# Recognizing a Charged Helix on a Putative Se/S Carrier Protein

A surface that mixes exposed charges with small nonpolar side chains poses a dilemma: a binder must cover the nonpolar groups without stripping the charges of water and leaving them unpartnered. The target here, a putative Se/S carrier protein-like domain-containing protein from Bacillota, presented such a surface to an antibody Fv.

Target sequence: MADPMPVTDYYVLFFSHTSGMALYEFVRQRGIRVRISPAPRAATSCCGMSLLVEQRELEAVKACIEVSGIEIDKIVLLPRQIDPMRHKFC

Starting antibody: VH: EVQLVESGGGLVQPGGSLRLSCAASGFTSDIPFWHWVRQAPGKGLEWVASIFQTFGLQSYADSVKGRFTISADTSKNTAYLQMNSLRAEDTAVYYCARNDINLEVIGSGRFFEYWGQGTLVTVSS VL: DIQMTQSPSSLSASVGDRVTITCRASQSIKNNLAWYQQKPGKAPKLLIYSASTRQSGVPSRFSGSRSGTDFTLTISSLQPEDFATYYCQQRYMIKWTFGQGTKVEIK

In silico complex, binder last:
Amino acid sequence: MADPMPVTDYYVLFFSHTSGMALYEFVRQRGIRVRISPAPRAATSCCGMSLLVEQRELEAVKACIEVSGIEIDKIVLLPRQIDPMRHKFC
Amino acid sequence: EVQLVESGGGLVQPGGSLRLSCAASGFTSDIPFWHWVRQAPGKGLEWVASIFQTFGLQSYADSVKGRFTISADTSKNTAYLQMNSLRAEDTAVYYCARNDINLEVIGSGRFFEYWGQGTLVTVSS
Amino acid sequence: DIQMTQSPSSLSASVGDRVTITCRASQSIKNNLAWYQQKPGKAPKLLIYSASTRQSGVPSRFSGSRSGTDFTLTISSLQPEDFATYYCQQRYMIKWTFGQGTKVEIK
């Protein structure tokens, strides 16, 4: 068994709630799973909204950002802040 | 030398269909982002459609949504534009375009770096 | 939707003149603006990207600048080969939008 690693996720940060919702809808309509999440405390953000992206979806989400042209602040990698068992993955 | 060569243009009646092709050659790396941009006679440039072929992600201008389909075939290094339900206002020179993308640099692909010579589509009775 | 207002629609100038062309965005697009040159019967050619970065092989007489939502293409000393139509282009949200074009005619 490989050494356990901390569960980490990518957070897409935004300058506005409008851009965050636009990207969420763009990605969701294309069958790529992301979650709306509060922006992590460790990240500097102008908007309290973020999208939580698992590593396996990251390249697809980056492609969506490029295809959509929706402005983002940045993508940050942080230890997972949300207990996945509590949210029951929609 | 990098090249984009469009083909498949021609004269078609309103309501008809036409399929455009864009063959790429001479590129030293994969460029997964393809675009179609059109120009009506004597008019300006209008973006039509884009595809990020790695994930099959398409986007369309409102004027063509539901009628046009962009696709790409990696094995042939070729992109396509299927045009259905054609209208007189679709008459234009259709350019294929590509741009370099570095997904580690978000926003790197916001301009059209490579252009083909164009192919003319005329929609007329 | 973002509207791009390009002006003037046409101009005439002499060889050696300084020429400026302006695009105004209806809202902030940061530096996400490009300029293209198109000669009659030819495909467009990228001149400037990211508002002010000159594409490789483009003469230094071409420059781009930004002030807020106003973007300017400047040709510092017009040459005979600069007879062309110039387009700005932005990318925001989902759409790629071009300005209406500016036709530059040499006197």

All structures and binding outcomes were computational predictions, and none was measured. Numbering is sequential along each chain. Antibody residues are marked heavy or light, and unmarked residues belong to the target.

The site ran along a helix from E59 to S68 and into a loop ending at I72, with F26 and R30 alongside. Initially, heavy F33, F52, F55 and L57 covered the helix, while CDR-H3 reached K62, E66 and I72. The light chain met the helix end and the loop.

## Round 1: Heavy F55L, heavy L103Y and light Y92G

With heavy F55L, heavy L103Y and light Y92G, predicted affinity sank far below that of the starting design. Heavy F55 had rested on E59, A60 and A63, heavy L103 had lain against K62, and light Y92 had grazed G69 and E71. The variant could not be placed reliably on the target, so contacts offered no explanation, and the swaps were dropped.

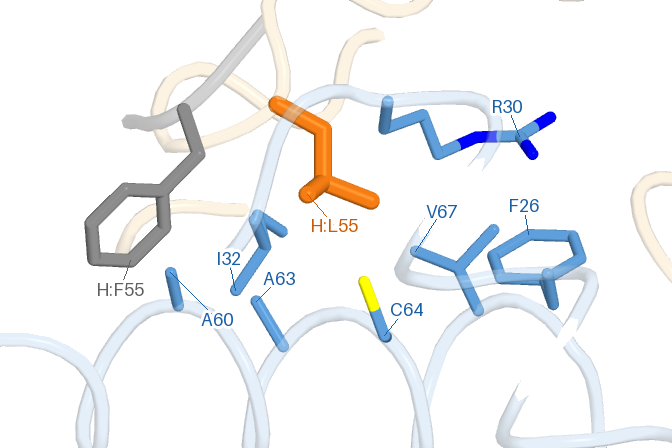
Heavy F55L is shown near target R30, A60, A63 and C64, with the old side chain gray, the new one orange and the target's residues blue. Throughout, dashed lines are the polar contacts of just the one model drawn; the description keeps to bonds found in a majority of the models.

## Round 2: Heavy L57D, heavy S59F and light R91H

According to the model, heavy L57D, heavy S59F and light R91H sharply decreased binding and left no dependable bound arrangement. Heavy L57 had nestled among R30, A63, C64 and V67, heavy S59 had brushed V67, and light R91 had hydrogen-bonded to the backbone of E66 and V67. A carboxylate may have suited that largely nonpolar patch poorly, and histidine may have lacked arginine's reach, but neither effect was isolated. The starting design stood.

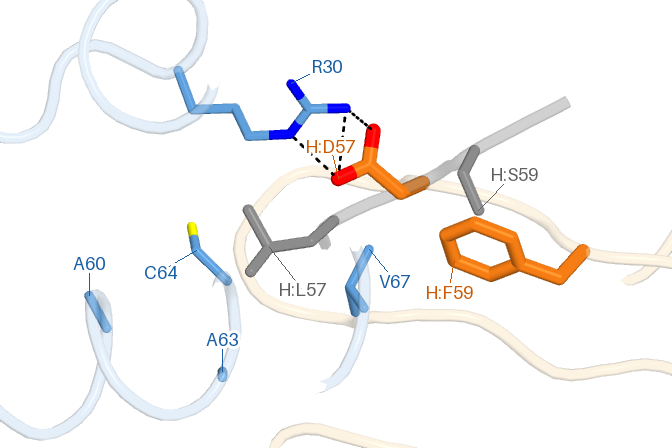
Heavy L57D and S59F appear beside target R30, A63, C64 and V67.

## Round 3: Light I94V

The light I94V variant's computed affinity increased. In CDR-L3, isoleucine had touched F26 and S68. Valine gave up F26 but retained both the packing and the backbone hydrogen bond with S68, while heavy R110 gained contact with G69. The smaller side chain perhaps let the neighboring loops settle more comfortably. This became the best design so far.

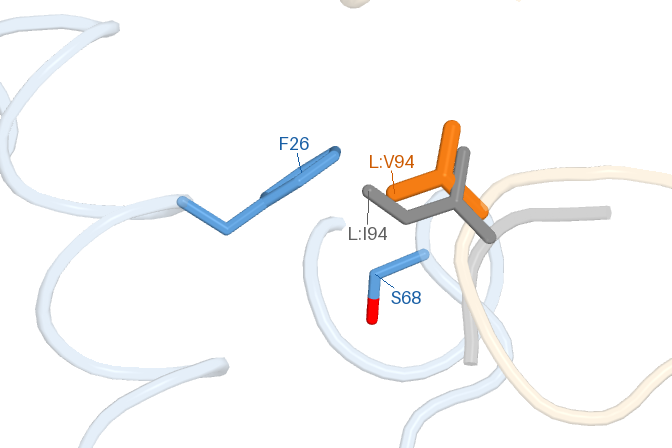
Light I94V is shown with target F26 and S68.

## Round 4: Heavy L57F

Engineered into the best design so far, heavy L57F left predicted binding about the same. The ring in CDR-H2 kept leucine's partners and added I32 and A60, but heavy R110 lost G69. Broader local contact brought no evident net benefit, and the swap was set aside.

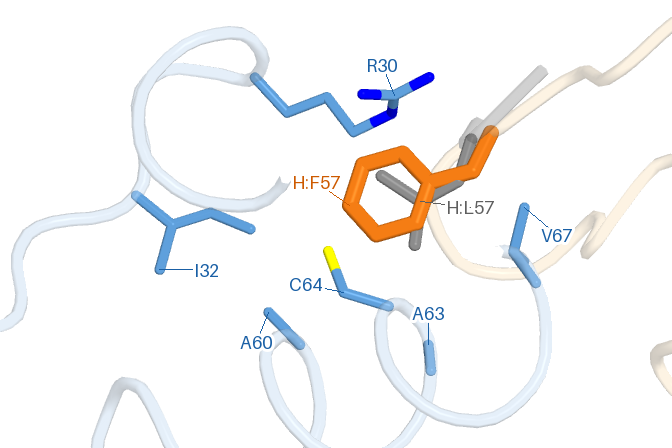
Heavy L57F is drawn among target R30, I32, A60, A63, C64 and V67.

## Round 5: Heavy I31K, heavy L57F and light M93L

In the variant combining heavy I31K, heavy L57F and light M93L, modelled recognition was better. Heavy I31 in CDR-H1 had lacked a steady partner, whereas lysine just reached the acidic E59. Heavy F57 covered the same residues as leucine. Light L93 lay against I70, as methionine had, and added a backbone hydrogen bond to S68.

Elsewhere, heavy L103 gained E59 and A63, the heavy S108 backbone bonded to E66, and heavy F33 lost E66. Heavy E104 also no longer sat near the like charge of E59. Better charge matching may have helped, though no single swap could be credited. All three were carried forward.

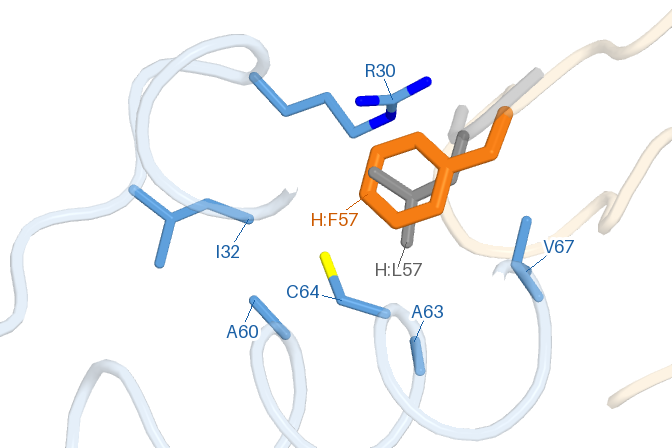
Heavy L57F appears with target residues including R30, A63, C64 and V67.

## Round 6: Heavy F33L

The heavy F33L variant's expected affinity fell below that of the best design so far. The CDR-H1 phenylalanine had pressed against V67, but leucine found no lasting contact. Being nonpolar was apparently insufficient without the ring's reach, and phenylalanine stayed.

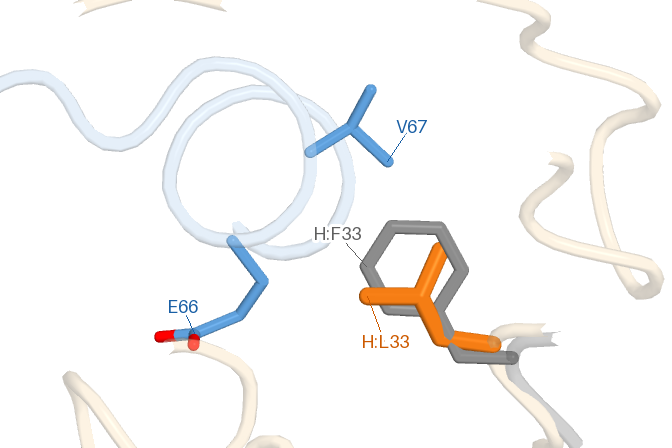
Heavy F33L is shown beside target E66 and V67.

## Round 7: Heavy F55V, I101L and R110N

In the structural model, heavy F55V, I101L and R110N increased binding. Heavy F55 had covered E59, A60 and A63. Valine instead met R30 and C64, with its backbone hydrogen-bonded to R30. Nearby, heavy F57 left R30, A63 and C64 and picked up F26, and heavy K31 formed a salt bridge with E59.

Heavy L101 kept isoleucine's contact with E66, while heavy N110 lost arginine's contact with G69. The pattern suggested a favorable repacking of CDR-H2, although the swaps were not tested separately. Together they gave the new best design so far.

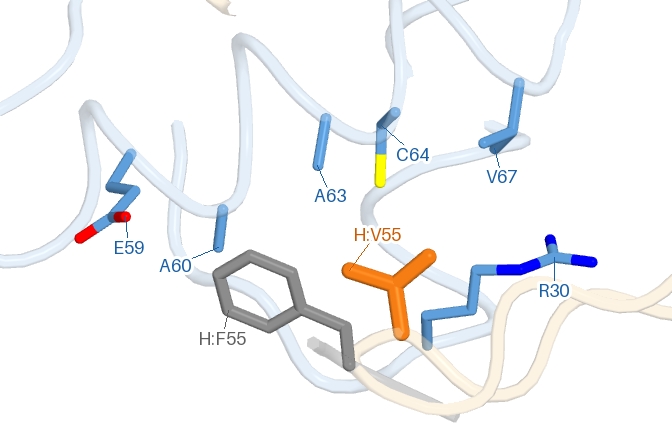
Heavy F55V is drawn with target R30, E59, A60, A63 and C64.

## Round 8: Heavy L101R, heavy I106D and light V94L

Introduced together, heavy L101R, heavy I106D and light V94L were predicted to loosen binding greatly. The original residues had touched E66, I72 and S68, respectively, and no trustworthy pose emerged for their replacements. Charging nonpolar CDR-H3 positions may have been costly, as may enlarging light V94, but the causes could not be separated. None was kept.

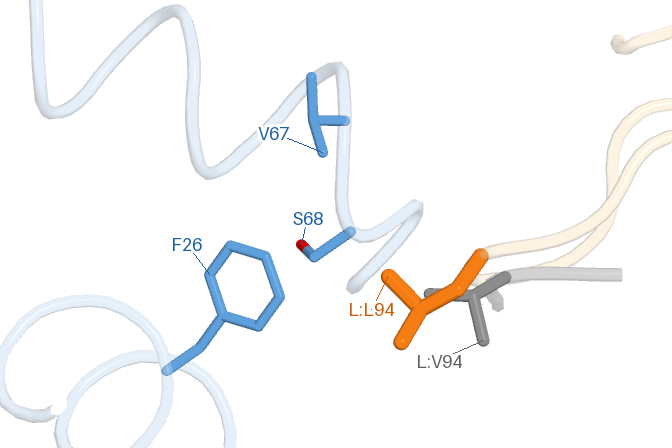
Light V94L appears near target F26, V67 and S68.

## Round 9: Light W96F

In the light W96F variant, computed recognition was poorer. Neither ring made steady contact with the target from this CDR-L3 position. Nevertheless, heavy E104 lost its salt bridge to K62, and the backbones of heavy S108 and G109 released E66. New contacts, including heavy I106 with K62 and light N32 with G69, did not compensate. Tryptophan may have supported CDR-H3 from within the antibody, and it was retained.

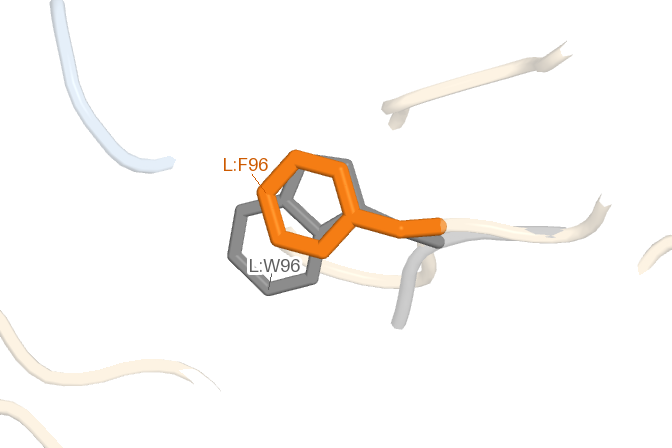
Light W96F is shown with the old binder laid onto the new pose and no target residue close enough to draw.

## Round 10: Light V94T

The light V94T variant's predicted affinity stayed roughly level with that of the best design so far. Threonine sat against S68 just as valine had. Their similar branched shapes suggested that size mattered more than polarity here. Valine remained.

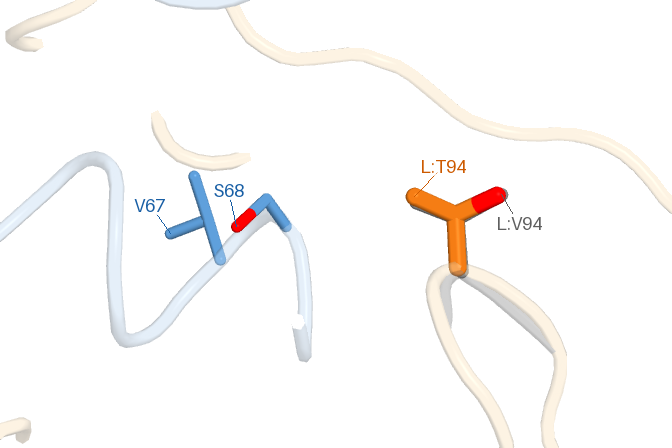
Light V94T is drawn beside target V67 and S68.

## Round 11: Heavy I106P

According to the model, heavy I106P left binding essentially unaffected. Isoleucine had leaned on I72, whereas proline only skimmed E66, and the heavy G109 backbone lost its bond to E66. Those contacts seemed dispensable, unless proline's rigidity offset their loss. The swap was not adopted.

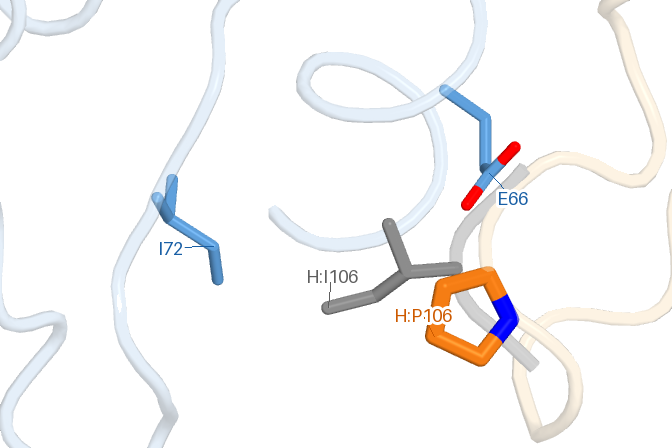
Heavy I106P appears with target E66 and I72.

## Round 12: Heavy V105L, G107F and S108A

With heavy V105L, G107F and S108A, computed affinity decreased steeply. Heavy L105 lost valine's faint contact with E66, and heavy F107 lost glycine's backbone hydrogen bond to it, although heavy A108 kept serine's. The heavy E104 bridge to K62 and the heavy I106 contact with I72 also disappeared. Glycine permits backbone shapes that larger residues resist, so its replacement was a plausible but unproven cause. The set was discarded.

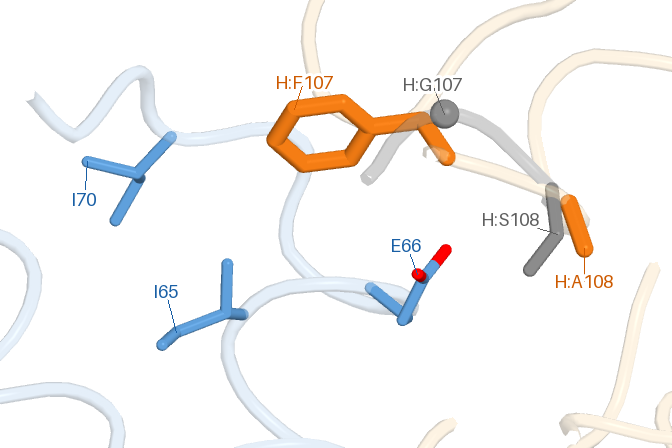
Heavy G107F and S108A are shown near target I65, E66 and I70.

## Round 13: Heavy L101K

Placed in the best design so far, heavy L101K loosened modelled binding. Leucine had lain against E66, yet lysine made no stable target contact despite its complementary charge. Packing shifted elsewhere, heavy K31 lost its bridge to E59, and heavy V55 lost its bond to R30. A branched nonpolar residue here may have helped seat the wider interface, and leucine stayed.

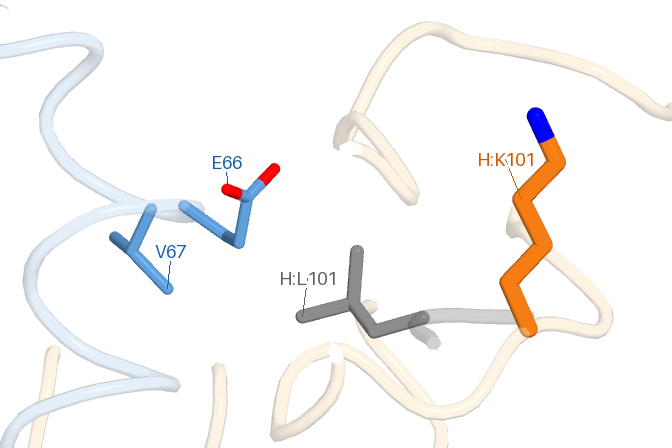
Heavy L101K is drawn with target E66 and V67.

## Round 14: Heavy K31Y

In the heavy K31Y variant, predicted recognition was poorer. Tyrosine both touched and hydrogen-bonded to E59, but could not reproduce lysine's salt bridge. Charge pairing appeared to be worth more than a neutral contact here, and lysine was kept.

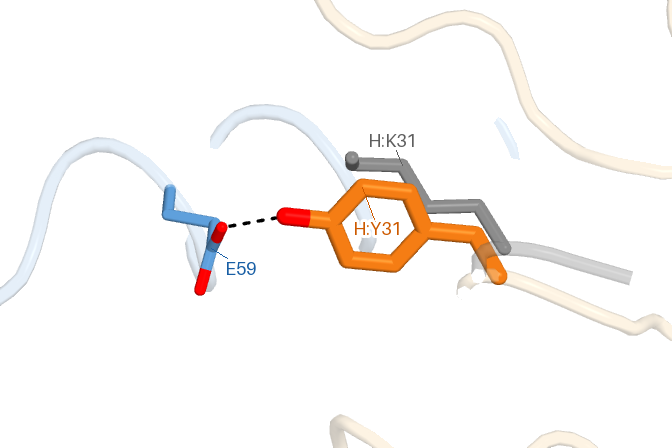
Heavy K31Y appears beside target E59.

## Round 15: Heavy F33V, V105P and I106V

With heavy F33V, V105P and I106V, expected affinity dropped far below that of the best design so far. Heavy V33 lost the ring's hold on V67, heavy P105 lost a glancing contact with E66, and heavy V106 met K62 and I65 instead of I72. Heavy F52 also left A63, and heavy V55 lost its bond to R30. Removing the ring echoed round 6, though the CDR-H3 swaps may have contributed. None was carried forward.

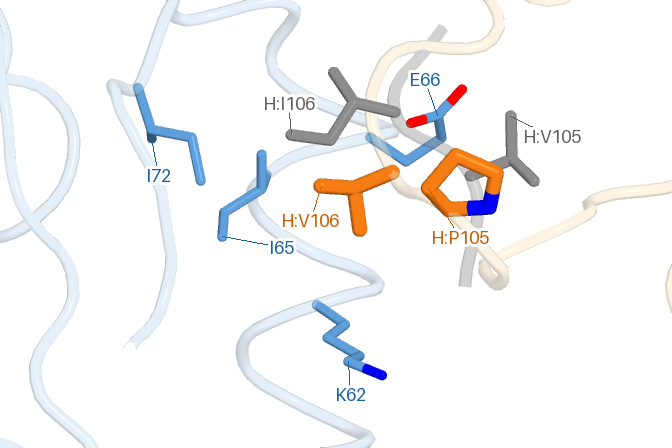
Heavy I106V and V105P are shown with target K62, I65, E66 and I72.

## The resulting design

The best design overall emerged from round 7, carrying heavy I31K, F55V, L57F, I101L and R110N with light M93L and I94V. Its predicted binding was far better than that of the starting antibody, and its interface was modelled with moderate confidence.

Final antibody: VH: EVQLVESGGGLVQPGGSLRLSCAASGFTSDKPFWHWVRQAPGKGLEWVASIFQTVGFQSYADSVKGRFTISADTSKNTAYLQMNSLRAEDTAVYYCARNDLNLEVIGSGNFFEYWGQGTLVTVSS VL: DIQMTQSPSSLSASVGDRVTITCRASQSIKNNLAWYQQKPGKAPKLLIYSASTRQSGVPSRFSGSRSGTDFTLTISSLQPEDFATYYCQQRYLVKWTFGQGTKVEIK

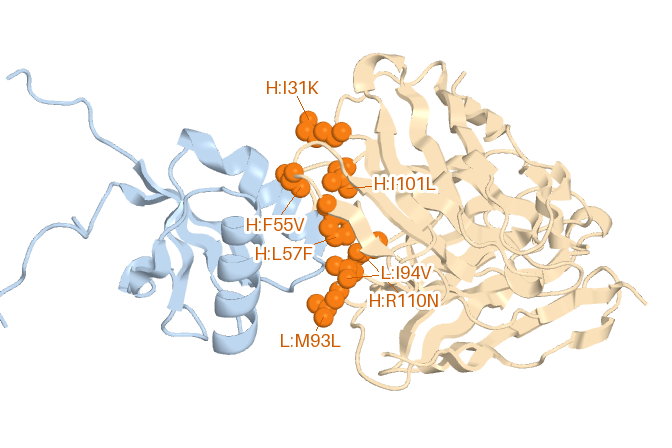
The whole final complex is shown with the target pale blue, the binder pale orange and the side chains that differ from the start as orange spheres.

## What the target asked of a binder

The predictions favored a nonpolar center flanked by paired charges. Aromatic heavy F33, F52 and F57 gathered around V67, compact heavy V55 met R30 and C64, and aliphatic heavy L101 and L103 lay along the helix. Around them, heavy K31 paired with E59, heavy E104 with K62, and light K30 with E71.

The favored model also used backbone chemistry: heavy G107, S108 and G109 hydrogen-bonded to E66, while light R91 engaged the target's backbone at the helix end. Light L93 covered I70, and light position 94 suited a small branched residue, either valine or threonine, against S68.

The predictions argued against shrinking heavy F33, trading the charge of heavy K31 for a neutral ring, charging heavy position 101, or reducing light W96, even though it had no steady target contact. Acidic residues at heavy positions 57 and 106 and bulk at heavy G107 also looked unfavorable, but that evidence came only from combined swaps.